Nanobody variants against an MntA family antitoxin

The target was a type VII toxin-antitoxin system MntA family adenylyltransferase antitoxin from Clostridia.

Target sequence: YMMNNTEIIKVIHDIFTRDDIDACYIFGSFLTSRFTEQSDIDIAIVGNIELEDRLYIEGILEEKLNRSIDLVNIEELPKNIQLQIVSRNKKIIFKENENTDRYLYELDTWYKEDYPFWLKLQREMGYEVQ

Starting nanobody, numbered sequentially rather than by an antibody scheme: EVQLVESGGGVVQPGGSLRLSCAASGFPFGHHAISWVRQAPGKGPEWVSSISAIPGTTLYADSVKGRFTISRDNSKNTLYLQMNSLRPEDTALYYCARDVVILDGEPIPELFDHSSQGTLVTVSS

Folding the sequences together gives this model.
Amino acid sequence: YMMNNTEIIKVIHDIFTRDDIDACYIFGSFLTSRFTEQSDIDIAIVGNIELEDRLYIEGILEEKLNRSIDLVNIEELPKNIQLQIVSRNKKIIFKENENTDRYLYELDTWYKEDYPFWLKLQREMGYEVQ
Amino acid sequence: EVQLVESGGGVVQPGGSLRLSCAASGFPFGHHAISWVRQAPGKGPEWVSSISAIPGTTLYADSVKGRFTISRDNSKNTLYLQMNSLRPEDTALYYCARDVVILDGEPIPELFDHSSQGTLVTVSS
Repeated sequence: YMMNNTEIIKVIHDIFTRDDIDACYIFGSFLTSRFTEQSDIDIAIVGNIELEDRLYIEGILEEKLNRSIDLVNIEELPKNIQLQIVSRNKKIIFKENENTDRYLYELDTWYKEDYPFWLKLQREMGYEVQ
Repeated sequence: EVQLVESGGGVVQPGGSLRLSCAASGFPFGHHAISWVRQAPGKGPEWVSSISAIPGTTLYADSVKGRFTISRDNSKNTLYLQMNSLRPEDTALYYCARDVVILDGEPIPELFDHSSQGTLVTVSS
């Protein structure tokens, strides 16, 4: 029996409906034409959970979904990657609180004030930026 | 406290135009993706268009691409949908919703967190 994408989203939603998770985003190949049975599911969260709990959640999800899960705190990712995640409308959970308000405000500020400089620096160092 | 209130629906002839508005309050409007969703009588919800928060990327369902334009004015906390070249199959209840998850071009209603009540658009002769 193969779980469809709606069932996958519901499993993720149920697991991340908890007091210490303020927001949950799915990113990467999920919900794209490149997603296969062998693809990882990449999940980024806003919240205050310890590394041990994240590893435990990954293990539960891997067992239930029968595939690799990469669970990260979104703030640990490079700012340009955070921007891509937030902009793609793959927000599964979102709570109105001070943590999510602060997070989005800081990311919006970085985009408006720092992103042009960051972009120039990447190009000067010879990196291709999308 | 979060509120989305839509307006601008009505009856229009095929080929006509309408502009829908969605006024938002109770949340930082510029930090959320907002979508237009429609539902024809006897059918499930259908995603129409979305505009992201940062950097404001627009997306459209294939059925409306080239005819509809989504926009937002963050200074007025308002989302707009300009609907041109309307067809009878565009007849539906239109509503706006915050942070809608789209799977294979369709919304997932179980995951809607906040949406408006809807405004009826009727396209008929």

All structures and binding effects here are a prediction model's presumably sensible estimates, not measurements.

The first step put tyrosine in place of the binder's His31, which had no dependable contacts because the starting nanobody could not be placed reliably. The variant was expected to be a far stronger binder and became the parent, the design carrying all mutations kept so far. Tyr31 lay against the target's Leu104, Tyr105 and Asp108, suggesting that its larger ring gave the nanobody a foothold on this helix.

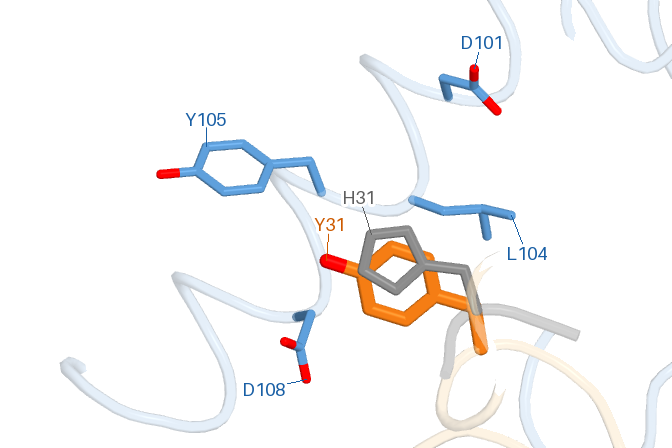
Tyrosine (orange) in place of His31 (gray), with target Asp101, Leu104, Tyr105 and Asp108 (blue). The close-ups each come from a single predicted structure, whose polar contacts are dashed; the text follows the consensus of the predictions, so the two can differ.

Next came arginine in place of the binder's Pro28, which had no consistent target partner. The score was about level, and the parent was kept. Arg28 formed a salt bridge with target Asp101, but the bridge between binder Asp113 and target Lys91 disappeared, perhaps cancelling the gain.

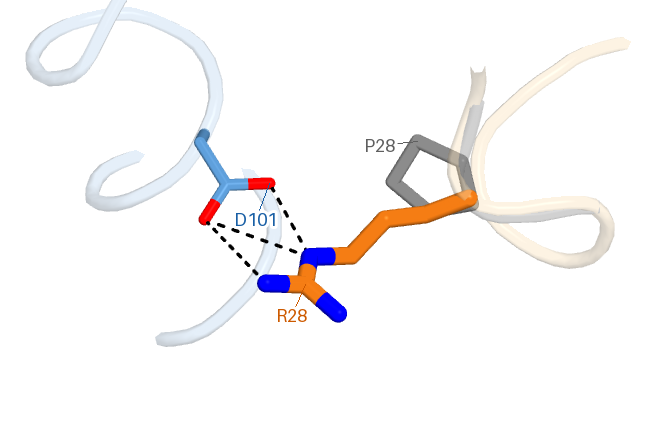
Arginine in place of Pro28, with target Asp101.

Leucine was then tried in place of the binder's Tyr31, which rested on target Leu104, Tyr105 and Asp108. This design was far inferior by the score and was dropped. The nanobody shifted, with Leu31 meeting target Leu104, Leu107 and Asp108. Hydrophobic character alone was apparently no substitute for the ring's fit.

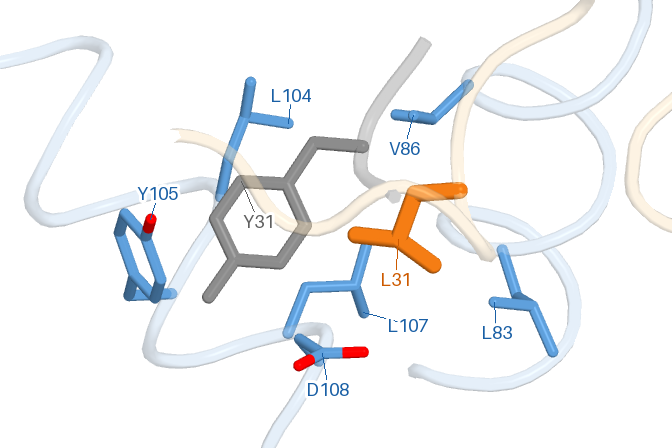
Leucine in place of Tyr31, with target Leu83, Val86, Leu104, Tyr105, Leu107 and Asp108.

Asparagine in place of the binder's Ser52, which grazed target Ser87, was expected to give a weaker binder than the parent. Asn52 hydrogen-bonded to that serine's backbone, but binder Asp113 lost its salt bridge to target Lys91, possibly a poor exchange.

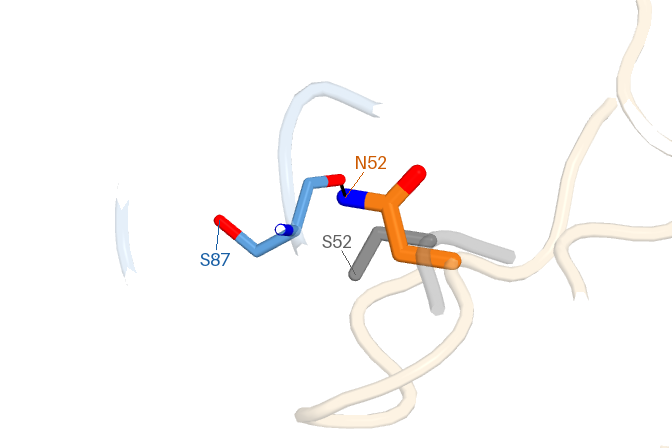
Asparagine in place of Ser52, with target Ser87.

The following step combined lysine in place of the binder's Ser52, beside target Ser87, with valine in place of its Ile108, which leaned on target Leu31. By the score, the pair was far inferior. The nanobody could no longer be placed reliably, leaving no contacts to show which mutation was responsible.

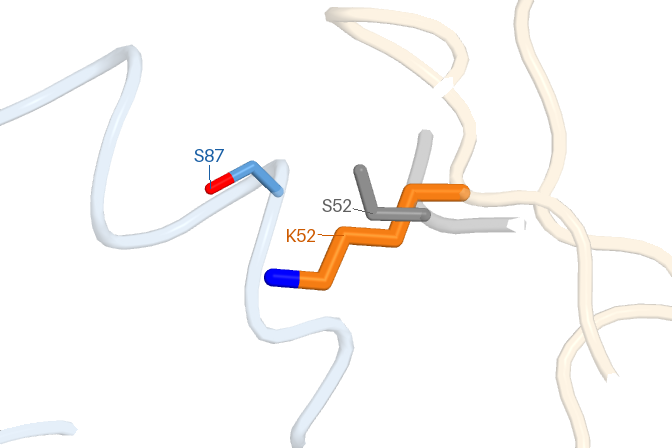
Lysine in place of Ser52, with target Ser87.

Tryptophan went in place of the binder's Asp113, the salt-bridge partner of target Lys91. A much weaker binder was expected, and aspartate stayed. Trp113 found no lasting contact, so the mutation seemed to surrender a useful charge pair for bulk that had nowhere to settle.

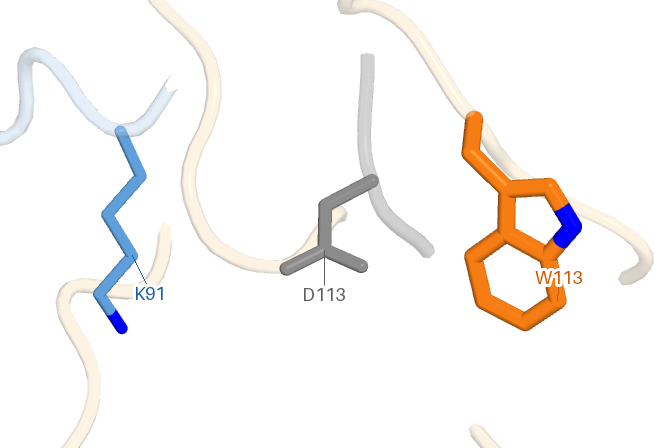
Tryptophan in place of Asp113, with target Lys91.

The binder next received isoleucine in place of Val101, which touched target Lys90, and valine in place of Leu103, which touched target Thr32. The result was superior by the score and became the parent. Ile101 reached target Ile92 as well as Lys90, while Val103 met target Leu31. The nanobody also shifted, bringing its Pro28 onto target Leu104 and its Tyr31 onto target Val86. Improved nonpolar packing was a plausible cause, though neither mutation could be credited separately.

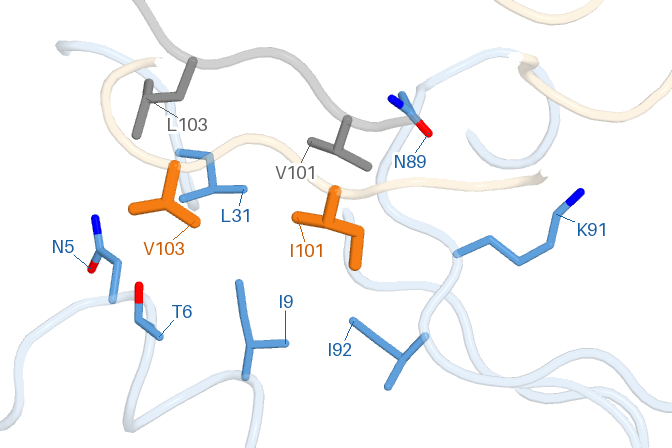
Isoleucine in place of Val101 and valine in place of Leu103, with target residues including Ile9, Leu31 and Ile92.

Isoleucine was tried in place of the binder's Tyr31, which now contacted target Val86, Leu104, Leu107 and Asp108, hydrogen-bonding to the last and, through its own backbone, to target Lys91. This variant was expected to be a stronger binder and took over as parent. Ile31 nestled among target Leu83, Leu107, Asp108 and Tyr111. Nearby, the backbone of binder Phe27 bonded to target Tyr105, and binder Pro28 gained target Tyr105 and Asp108, although binder His32 left target Lys91 and Phe94. The compact, branched side chain probably let this loop sit more closely along the helix.

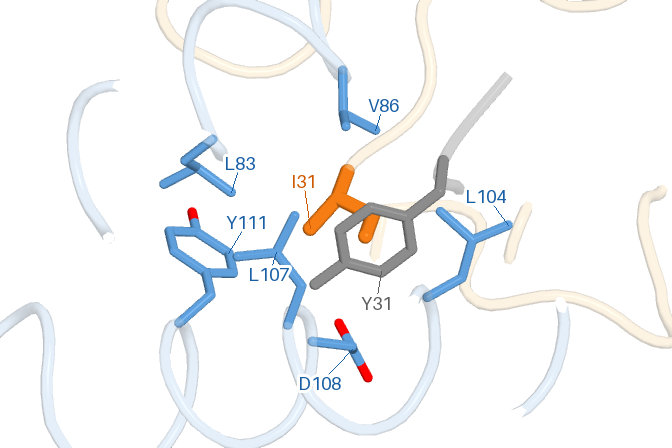
Isoleucine in place of Tyr31, with target Leu83, Val86, Leu104, Leu107, Asp108 and Tyr111.

Arginine in place of the binder's Pro28 came up again, with the proline now lying against target Leu104, Tyr105 and Asp108. The design was inferior to the parent by the score. Arg28 paired with target Asp101 and still touched Leu104 and Tyr105, but binder Phe27 lost its backbone bond. A previously neutral mutation had become costly, presumably because proline now had a packing role.

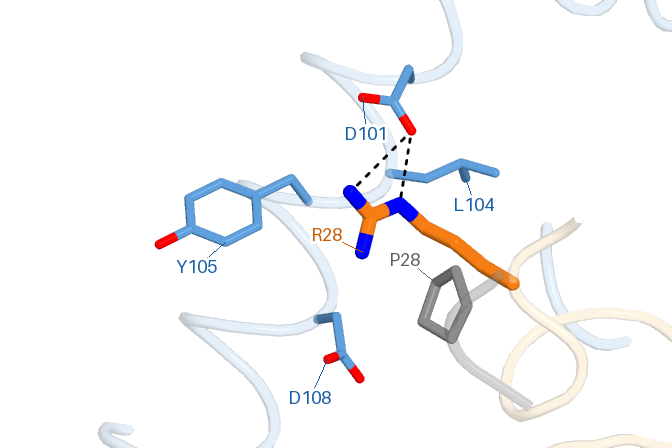
Arginine in place of Pro28, with target Asp101, Leu104, Tyr105 and Asp108.

With glutamine in place of its Phe112, which only brushed target Lys91, the nanobody was expected to be a weaker binder. Gln112 was just as peripheral, yet binder Phe27 and Pro28 both lost hold of target Tyr105. The local contacts did not explain this; the ring may have supported the nanobody's own loop structure.

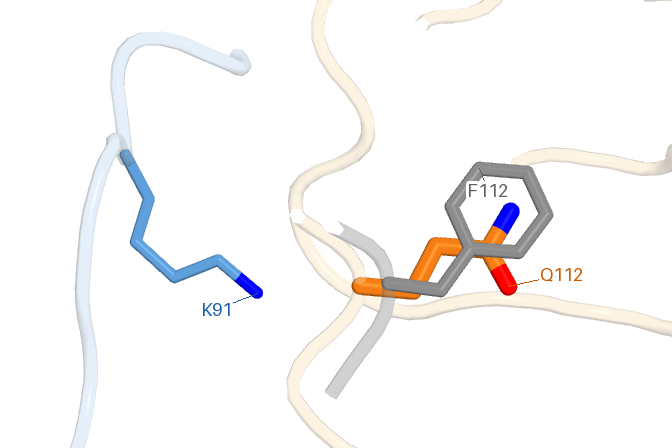
Glutamine in place of Phe112, with target Lys91.

Another step put leucine in place of the binder's Ile31, which sat among target Leu83, Leu107, Asp108 and Tyr111. The score rated it inferior, so isoleucine remained. Leu31 kept only Leu107 and Asp108 of those partners. Since the two side chains are isomers, the position of the branch probably decided the fit.

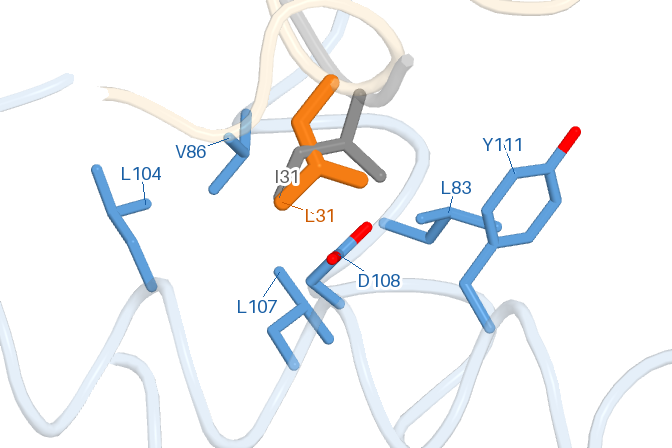
Leucine in place of Ile31, with target Leu83, Val86, Leu104, Leu107, Asp108 and Tyr111.

Glutamine in place of the binder's Asp99, which lay against target Lys91, was paired with leucine in place of its Ile102, which skimmed target Leu31. Together they were expected to make a far weaker binder. Gln99 kept the lysine contact and bonded to the backbone of target Ile92, while binder Ile54 lost its backbone bond to target Arg88. Removing a negative charge beside lysine may have hurt, but the mutations were not tested apart.

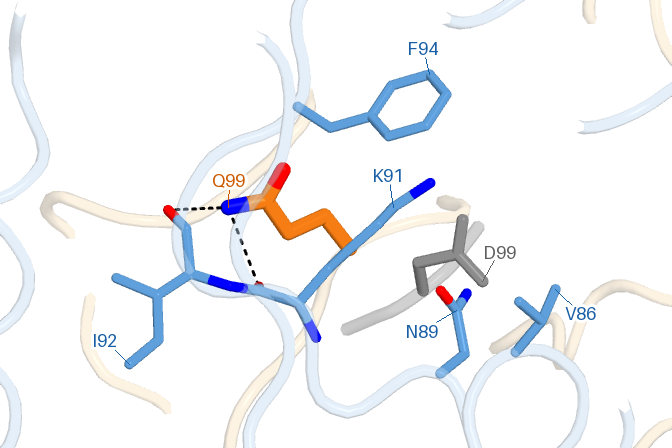
Glutamine in place of Asp99, with target Val86, Asn89, Lys91, Ile92 and Phe94.

The binder then took glutamine in place of Ala33, which rested on target Arg88 and Asn89, and methionine in place of Asp99, next to target Lys91. This combination was far inferior by the score. Met99 spread across target Lys91, Ile92 and Ile93, whereas Gln33 made only faint contact with the target's Ser87 to Asn89. Extra bulk at position 33, lost charge at 99, or both could have been responsible.

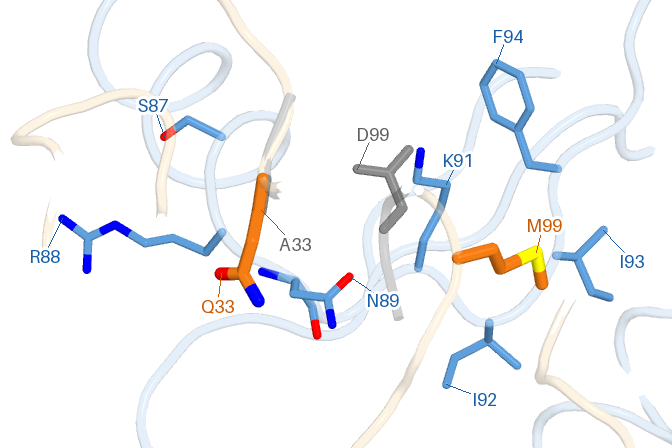
Methionine in place of Asp99 and glutamine in place of Ala33, with target residues including Arg88, Asn89, Lys91 and Ile92.

Aspartate in place of the binder's Ser50, a marginal neighbor of target Asn89, produced a design expected to be a weaker binder. Asp50 hydrogen-bonded to that asparagine, but binder Ala53 and Ile54 lost their backbone bonds to target Ser87, which were probably worth more.

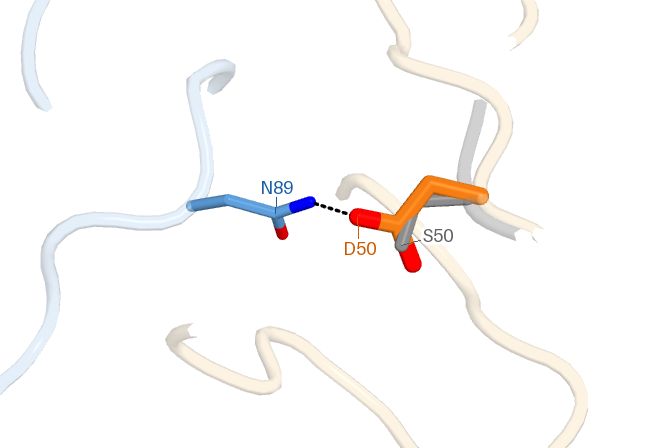
Aspartate in place of Ser50, with target Asn89.

Valine went in place of the binder's Arg98, which scarcely reached target Phe94. By the score, this was inferior to the parent. Val98 grazed target Lys91, and binder Asp99 gained a salt bridge to that lysine, but binder Phe27 and Pro28 parted from target Tyr105. Arginine's contribution may therefore have been indirect.

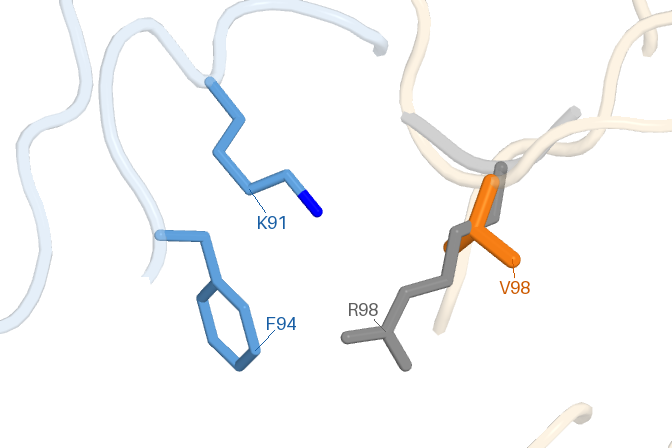
Valine in place of Arg98, with target Lys91 and Phe94.

Glutamine in place of the binder's Ile101, by now against target Ile9 and Leu31, accompanied tyrosine in place of its Asp113, which paired with target Lys91. The expectation was a much weaker binder. Gln101 turned to target Lys90 and the backbone of Lys91, and Tyr113 had no stable partner. Losing both nonpolar packing and aspartate's charge pair was a likely cause, though their shares were unknown.

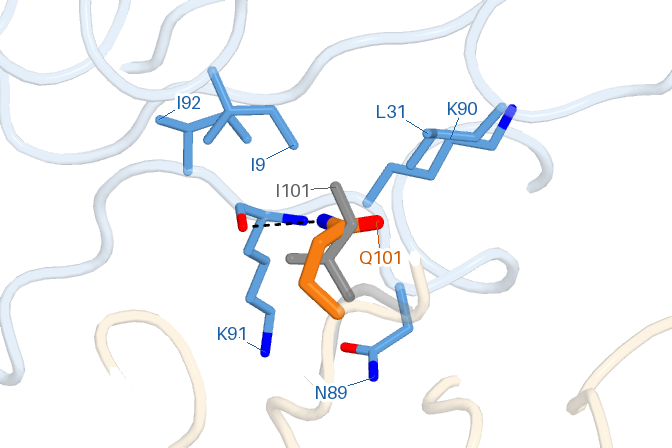
Glutamine in place of Ile101, with target Ile9, Leu31, Asn89, Lys90, Lys91 and Ile92.

Valine in place of the binder's Pro55, which lightly touched target Arg88, was inferior by the score. Val55 contacted target Leu83, Ser87 and Tyr111, but binder Ile54 lost its backbone bonds to target Ser87 and Arg88. Proline's rigidity may have held the loop in shape for those bonds.

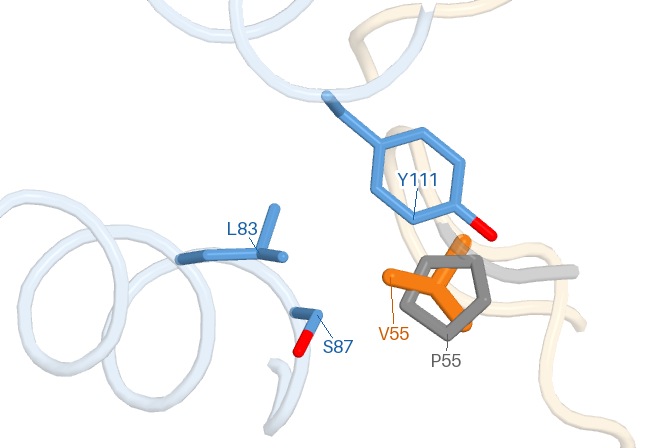
Valine in place of Pro55, with the old binder overlaid on the new pose beside target Leu83, Ser87 and Tyr111.

The best design overall carried isoleucine in place of His31, isoleucine in place of Val101 and valine in place of Leu103. Its interface was confidently predicted, and it was expected to be a far stronger binder than the start.

Final sequence: EVQLVESGGGVVQPGGSLRLSCAASGFPFGIHAISWVRQAPGKGPEWVSSISAIPGTTLYADSVKGRFTISRDNSKNTLYLQMNSLRPEDTALYYCARDVIIVDGEPIPELFDHSSQGTLVTVSS

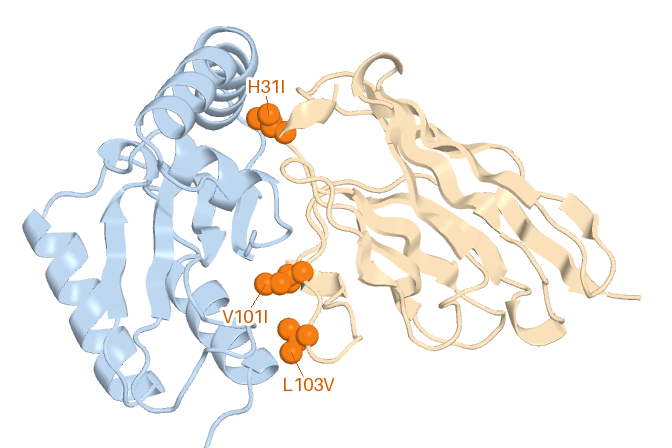
The final complex, with the target pale blue, the binder pale orange and side chains differing from the start as orange spheres.

Against this target, the predictions favored well-shaped nonpolar side chains on two patches. Binder Pro28, Ile31 and Ile54 covered the helical surface formed by target Leu83 and the stretch from Leu104 to Tyr111, with isoleucine preferred over tyrosine or leucine at position 31. Binder Ile101, Val103 and Ile108 covered the patch around target Asn5, Thr6, Ile9 and Leu31.

The predictions also favored keeping acidic Asp113, and possibly Asp99, on the binder beside target Lys91. Along target Ser87 to Asn89, they favored small binder residues at 50, 52 and perhaps 33, proline at 55, and intact backbone hydrogen bonds. The changes to avoid were replacing those acids with bulky neutral residues, trading backbone bonds for new side-chain contacts, and treating binder Arg98 or Phe112 as dispensable because they hardly met the target.